Designing a minibinder against TsaE

The target is the bacterial tRNA threonylcarbamoyladenosine biosynthesis protein TsaE: MTEKTVHQIKTASAAETEALGKHIAQKLQGGEVLALFGPMGMGKTAFTRGLAAGLGIEAGISSPTFALVHVYDGGRLPLYHFDMYRVEGWDDLSSTGYFDYLEDGGVLVIEWSENIEAALPPEAVYLTFARGTGDDDRIITIEAPSPEIFDSL

The starting design is a 92-residue minibinder: MRRYTPREKRRRKDFREAYYFFRWISAKMIEKGDVEGALEEIRRVARDGEDKDLARHARRFLERVERGEDPVEALARMAEEYIRFLERKWAQ

Predicted complex (target, then binder):
Amino acid sequence: MTEKTVHQIKTASAAETEALGKHIAQKLQGGEVLALFGPMGMGKTAFTRGLAAGLGIEAGISSPTFALVHVYDGGRLPLYHFDMYRVEGWDDLSSTGYFDYLEDGGVLVIEWSENIEAALPPEAVYLTFARGTGDDDRIITIEAPSPEIFDSL
Amino acid sequence: MRRYTPREKRRRKDFREAYYFFRWISAKMIEKGDVEGALEEIRRVARDGEDKDLARHARRFLERVERGEDPVEALARMAEEYIRFLERKWAQ
């Protein structure tokens, strides 16, 4: 069993959530799976924009919809952005190409990971996005196999 | 970064997908107790799945369950048979 360390980070704005993503990007080595949990509008895409910026990716970031994955090659590491909202079963998941990307050495960031939890590798970093006390406040709970991702947070 | 040949990537993909498929079905059938949901997913694989080898094994599983075999036992048998199939497929 993979032991994971847990931290909670509070952000007060989309800009702070982007900054968290940018900070985490500095720790990425390639091959990480960042599994994002939580309802729509809680900052998952803002986090992903920050992640892409921290990797030096200049392309605009938007959640995949029909295609289920967007691939960004222009930065320090490839970034594979999945939106699993429409995945209802095994056939849907396998048709996204997910299992090919797991072996590719880039970074997977997966919105709606609730829908594929049984297919997440044991070393995946879980990020759960929830609303905080104020309307713009967010609580992001990060479960990671290594404490290094939390350095300087 | 680790590099694999195209053949090695296909082999690793086959075994990885098998591992996650059976983990996926087991989680639904056993951990969540949703036997009918798990059966429905396996029916979709048998009917519409792009992986013809997995679809064939899914059909054998469904035949066993239709004849009265316990779904959990049938799933274990399917997993065992499919892994043995993959081992033979990739033996050179």

The site on the target combines a hydrophobic patch (W90, L93, F99, L102, I116 and the loop from A118 to P121) with an acidic edge (D100, E103, D104). The binder's first helix lays Y20, F21 and W24 against the patch, while its R12, K13 and R16 form salt bridges along the edge. All structures and binding outcomes here are computed predictions, with no measurements behind them.

Would E to Q at position 17 be expected to mature affinity? Yes, predicted affinity improves, and the change is kept. In the binder's first helix, E17 rests against the target's F99, and Q17 reaches W90 as well. A neutral amide probably suits this aromatic patch on an acidic surface better than a negative charge does.

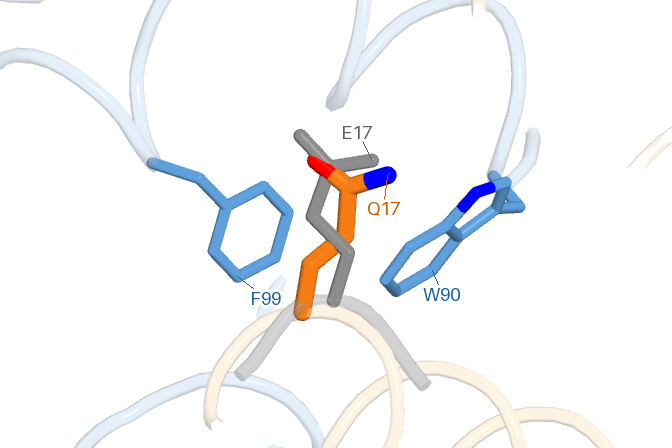
E to Q at position 17 beside the target's W90 and F99, with the old side chain gray, the new one orange and target residues blue, as throughout the close-ups. Dashes in these pictures mark polar contacts in a single prediction; a bond that most other predictions lack is treated as absent in the text.

Is the variant with E to D at position 41 worth pursuing? Not for binding, which is predicted to stay about level, so E41 remains. This second-helix glutamate touches the target's G89 and hydrogen-bonds to the backbone of W90. The shorter aspartate keeps only the G89 contact, but the binder's V45 now meets W90, perhaps compensating.

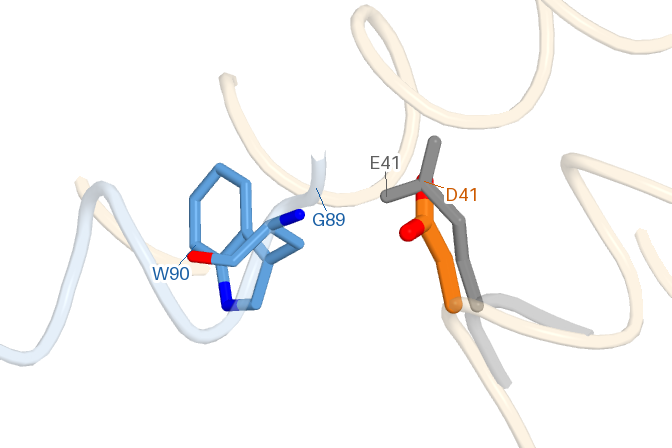
E to D at position 41, with the target's G89 and W90.

Is complex formation favored or disfavored by R to N at position 23 with K to L at position 28? Disfavored, in the model, and both are dropped. In the first helix, N23 preserves the arginine's hydrogen bond to the target's A118 backbone, while L28 gives up only a glancing contact with E88. These contacts explain little, though shedding positive charge near an acidic target may be costly.

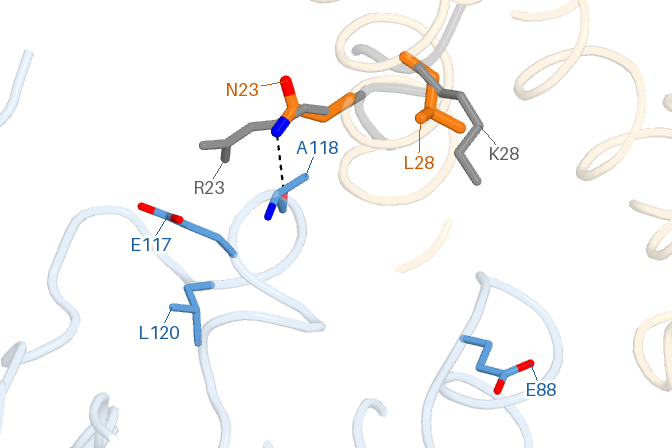
R to N at position 23 and K to L at position 28, with the target's E88, E117, A118 and L120.

Does I to M at position 25 lose or gain affinity relative to the best design so far? It gains predicted affinity and is carried forward. I25, in the first helix, has no lasting contact with the target, whereas M25 lies against W90. Methionine's longer, flexible side chain seems to reach a ring that the branched isoleucine cannot.

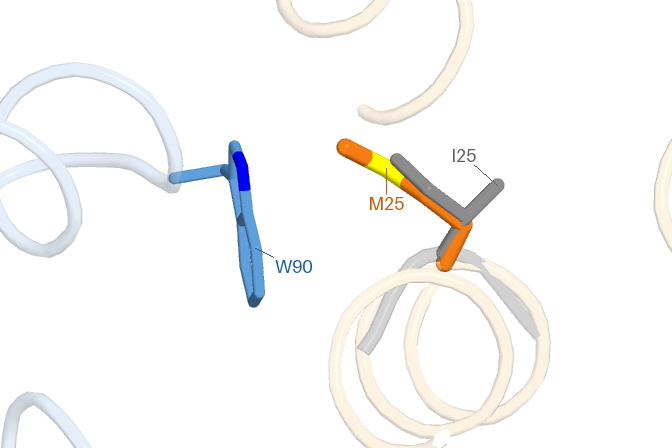
I to M at position 25, with the target's W90.

Is binding increased, decreased or unchanged by T to S at position 5? Essentially unchanged, by prediction, so T5 stays. Neither residue engages the target from this binder loop, and removing a methyl group there would be expected to matter little.

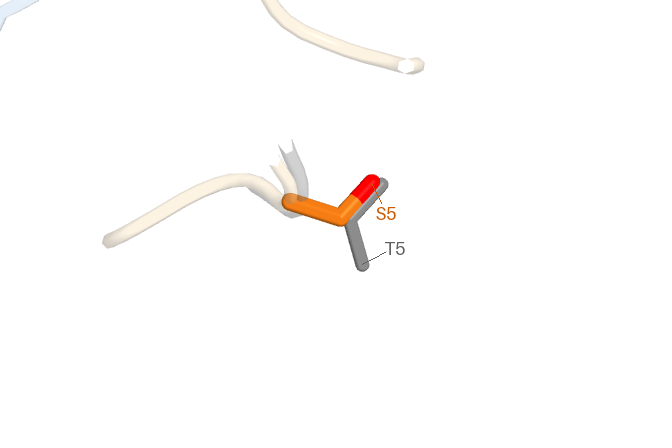
T to S at position 5, with no target residue near enough to draw.

Would K to M at position 13 with R to M at position 23 count as affinity maturation? No, predicted affinity falls sharply, and neither is kept. M13 still touches the target's D100 but loses the lysine's salt bridge to it and its contact with F99. M23 only grazes A118, without the arginine's hydrogen bonds to the backbone of A118 and L120. The binder's R44 also leaves D91. Both methionines remove charge and polar bonding, so either could be responsible.

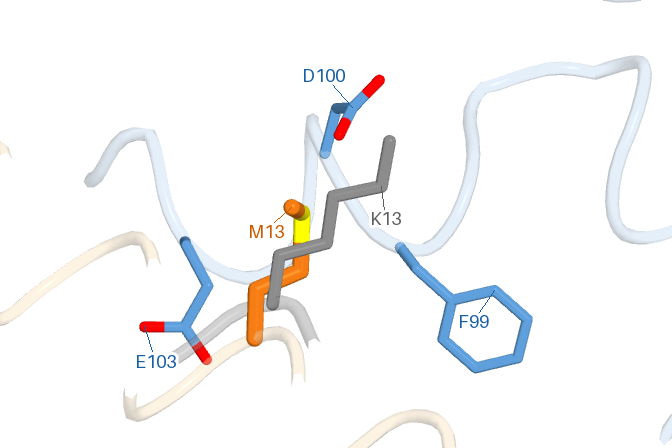
K to M at position 13, with the target's F99, D100 and E103.

Is K to R at position 13 worth pursuing for binding? No, computed binding is much the same, and K13 stays. Arginine reproduces the lysine's packing against the target's F99 and D100 and its salt bridge to D100. Either long, positive side chain appears to serve.

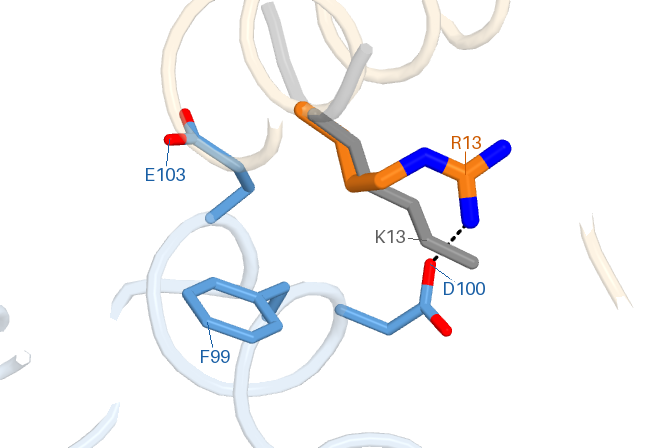
K to R at position 13, with the target's F99, D100 and E103.

Does Y to M at position 20 with M to E at position 78 favor or disfavor the complex? The prediction favors it, and both changes join the best design so far. Y20 contacts the target's W90, F99, A119 and L120; M20 trades L120 for L102 and P121. The binder's V45 and L54 also settle against W90, though R23 loses its hydrogen bond to A118. Position 78, in the fourth helix, makes no stable target contact either way. A flexible methionine fitting the hydrophobic patch is a plausible cause, but neither change is tested alone.

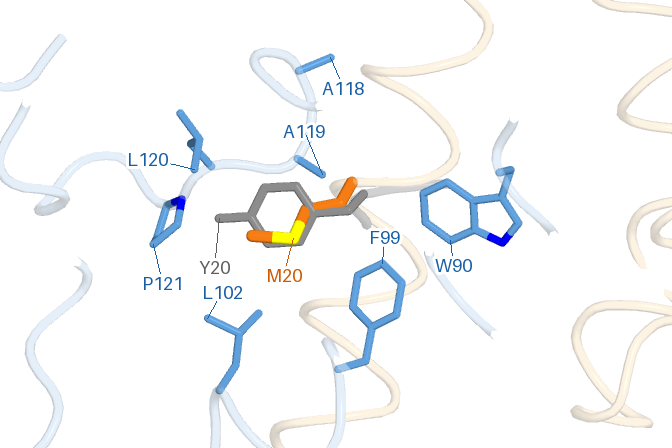
Y to M at position 20, with target residues including W90, F99, L102, A119, L120 and P121.

Does the variant with R to V at position 12 and Q to S at position 17 lose or gain affinity? It loses a great deal of predicted affinity and is set aside. V12 still touches the target's E103 but cannot form the arginine's salt bridge, and S17 reaches F99 but not W90. The binder's V45 and L54 also leave W90, and R23 loses its hydrogen bond to L120. The combined losses probably loosen both the patch and the edge.

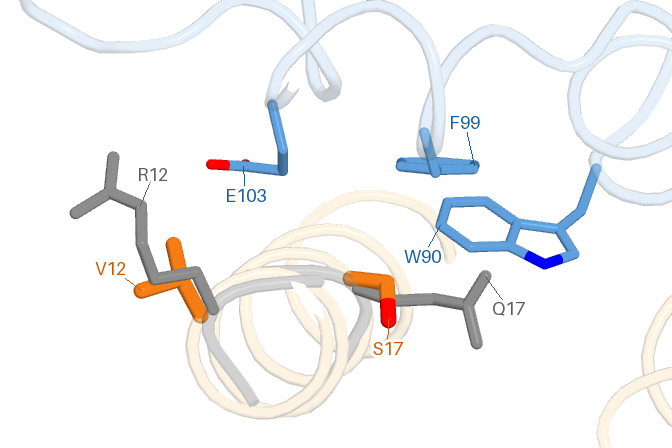
R to V at position 12 and Q to S at position 17, with the target's W90, F99 and E103.

How should K to R at position 13 with W to F at position 24 be classified? Modelled binding is greatly decreased, so both are discarded. R13 keeps the lysine's contacts. F24 retains the target's G89, W90 and A118 but loses the tryptophan's reach to L93, I116 and A119, and the binder's R44 leaves D91. Since R13 alone was neutral in an earlier design, the smaller ring is the likely cause, leaving the patch underfilled.

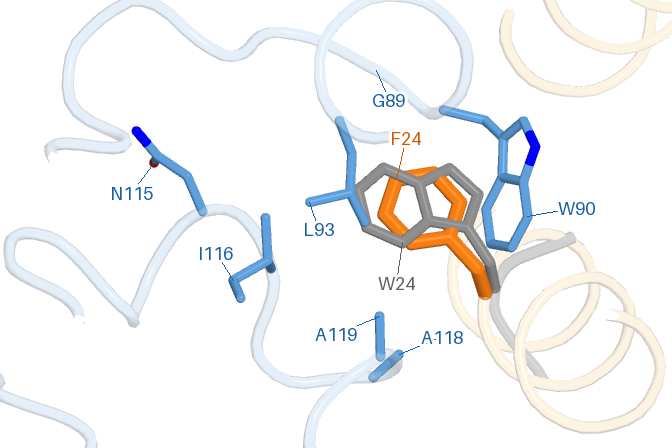
W to F at position 24, with target residues including G89, W90, L93, I116, A118 and A119.

Would R to Y at position 16 with M to Q at position 20 mature affinity? No, the pair severely erodes predicted affinity and is not adopted. R16 forms a salt bridge with the target's E103, while Y16 finds no lasting partner. The more polar Q20 keeps W90, F99 and A119 but loses L102 and P121. Elsewhere, the binder's W24, R44 and V45 lose contact with A118, D91 and W90, respectively. Lost charge pairing and poorer hydrophobic packing may both contribute.

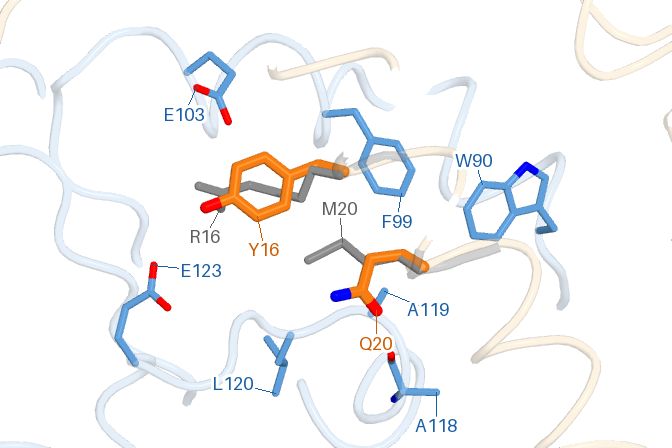
R to Y at position 16 and M to Q at position 20, with target residues including W90, F99, E103 and A119.

Is R to I at position 12 with M to G at position 20 worth pursuing? No, this variant is predicted to bind worse. I12 touches the target's E103 without a salt bridge, and G20, having no side chain, merely brushes W90. The binder's Q17, V45 and L54 lose W90 too, although R23 regains its hydrogen bond to A118. The emptied patch and the missing charge are both plausible causes.

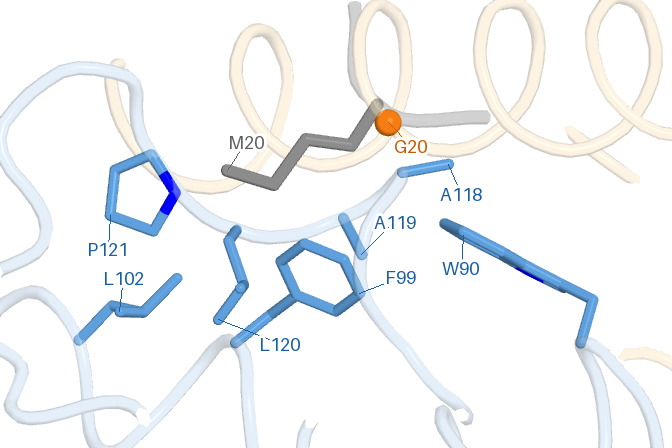
M to G at position 20, with target residues including W90, F99, L102, A119 and P121.

Is complex formation favored or disfavored by E to M at position 41? It is computed to be disfavored, so E41 stays. M41 lies against the target's G89 and W90 but makes no hydrogen bond to the W90 backbone, and the binder's M25 loses W90. Aspartate gave up that bond without a clear penalty, so the trouble may instead be the lost acidic group or crowding around W90.

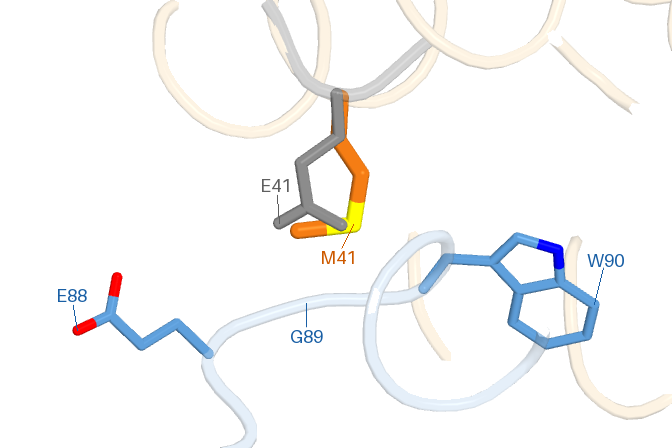
E to M at position 41, with the target's E88, G89 and W90.

Does Q to G at position 17 lose or gain affinity? Neither, in the prediction, and Q17 is retained. Glycine leaves the target's F99 and hardly meets W90, while the binder's R23 loses its hydrogen bond to L120 and L54 leaves W90. These losses do not explain a level result. It suggests that glutamine's earlier benefit came mainly from removing a negative charge, and that position 12 may have mattered more in the serine variant.

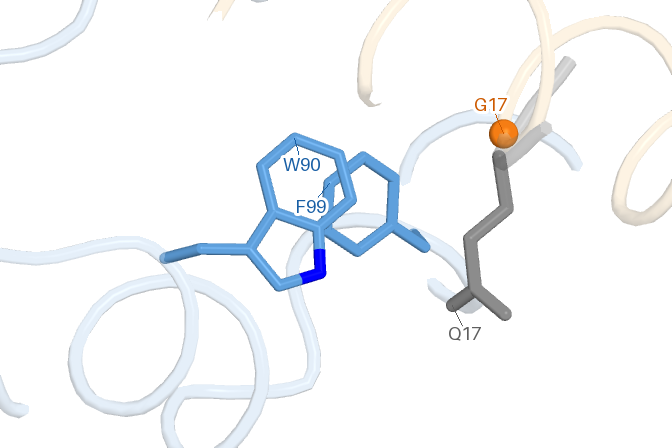
Q to G at position 17, with the target's W90 and F99.

Is binding increased, decreased or unchanged by K to L at position 9? Predicted binding is decreased, and K9 stays. This first-helix lysine rests on the target's E103 and forms a salt bridge with D104. Leucine keeps only the E103 contact, and the binder's R12 stops packing against E103. The acidic edge seems to prefer a positive partner here.

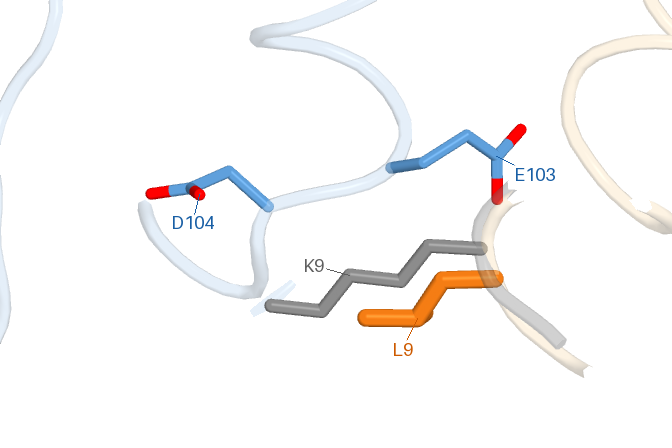
K to L at position 9, with the target's E103 and D104.

Would K to E at position 13 with M to K at position 20 be considered affinity-maturing? No, predicted affinity drops steeply, and both are rejected. The model finds no reliable binding arrangement, so the new contacts are unknown. Presumably E13 is repelled by the target's D100, the lysine's former partner, while K20 brings a charge to the hydrophobic patch that methionine covered.

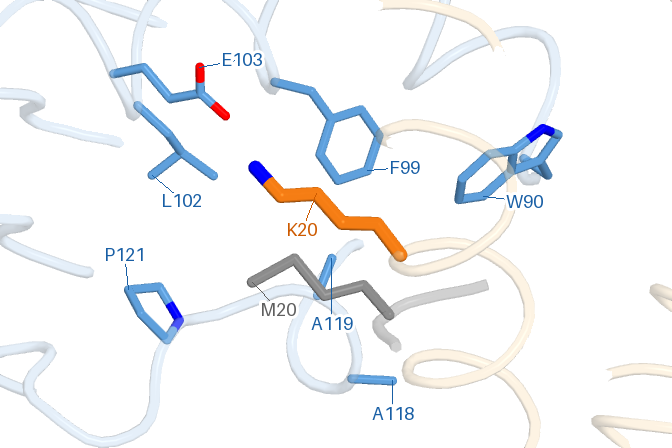
M to K at position 20, with target residues including W90, F99, L102, A119 and P121.

The best design overall carries E to Q at position 17, Y to M at position 20, I to M at position 25 and M to E at position 78. It is predicted to bind far better than the start, with a confidently modelled interface.

Its sequence is: MRRYTPREKRRRKDFRQAYMFFRWMSAKMIEKGDVEGALEEIRRVARDGEDKDLARHARRFLERVERGEDPVEALAREAEEYIRFLERKWAQ

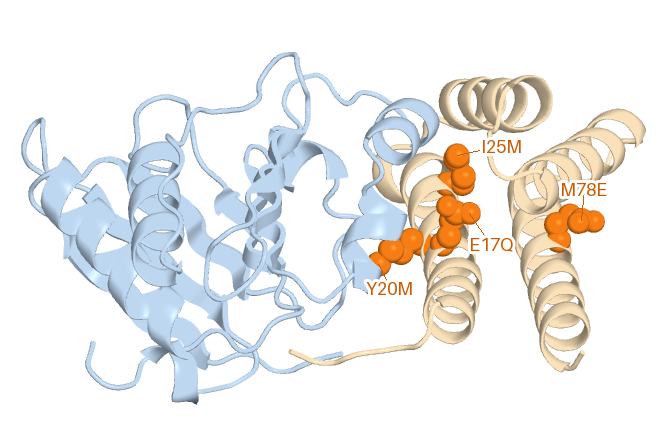
The whole final complex, with the target pale blue, the binder pale orange and side chains that differ from the start as orange spheres.

What does this target want from a binder? The predictions favor hydrophobic cover around the target's W90, supplied by the binder's M20, F21, W24, M25, V45 and L54. Position 24 appears to need tryptophan's large ring, and position 20 a flexible nonpolar chain that extends to F99, L102 and P121. They also favor long, positive side chains at binder positions 9, 12, 13 and 16, facing the target's D100, E103 and D104, with lysine or arginine serving at 13. Arginine at 23, an uncharged residue at 17 and an acidic one at 41 complete the picture. The predictions argue against stripping or reversing those positive charges, shrinking W24, putting methionine at 41, or making position 20 tiny, polar or charged, though much of that evidence comes from paired changes.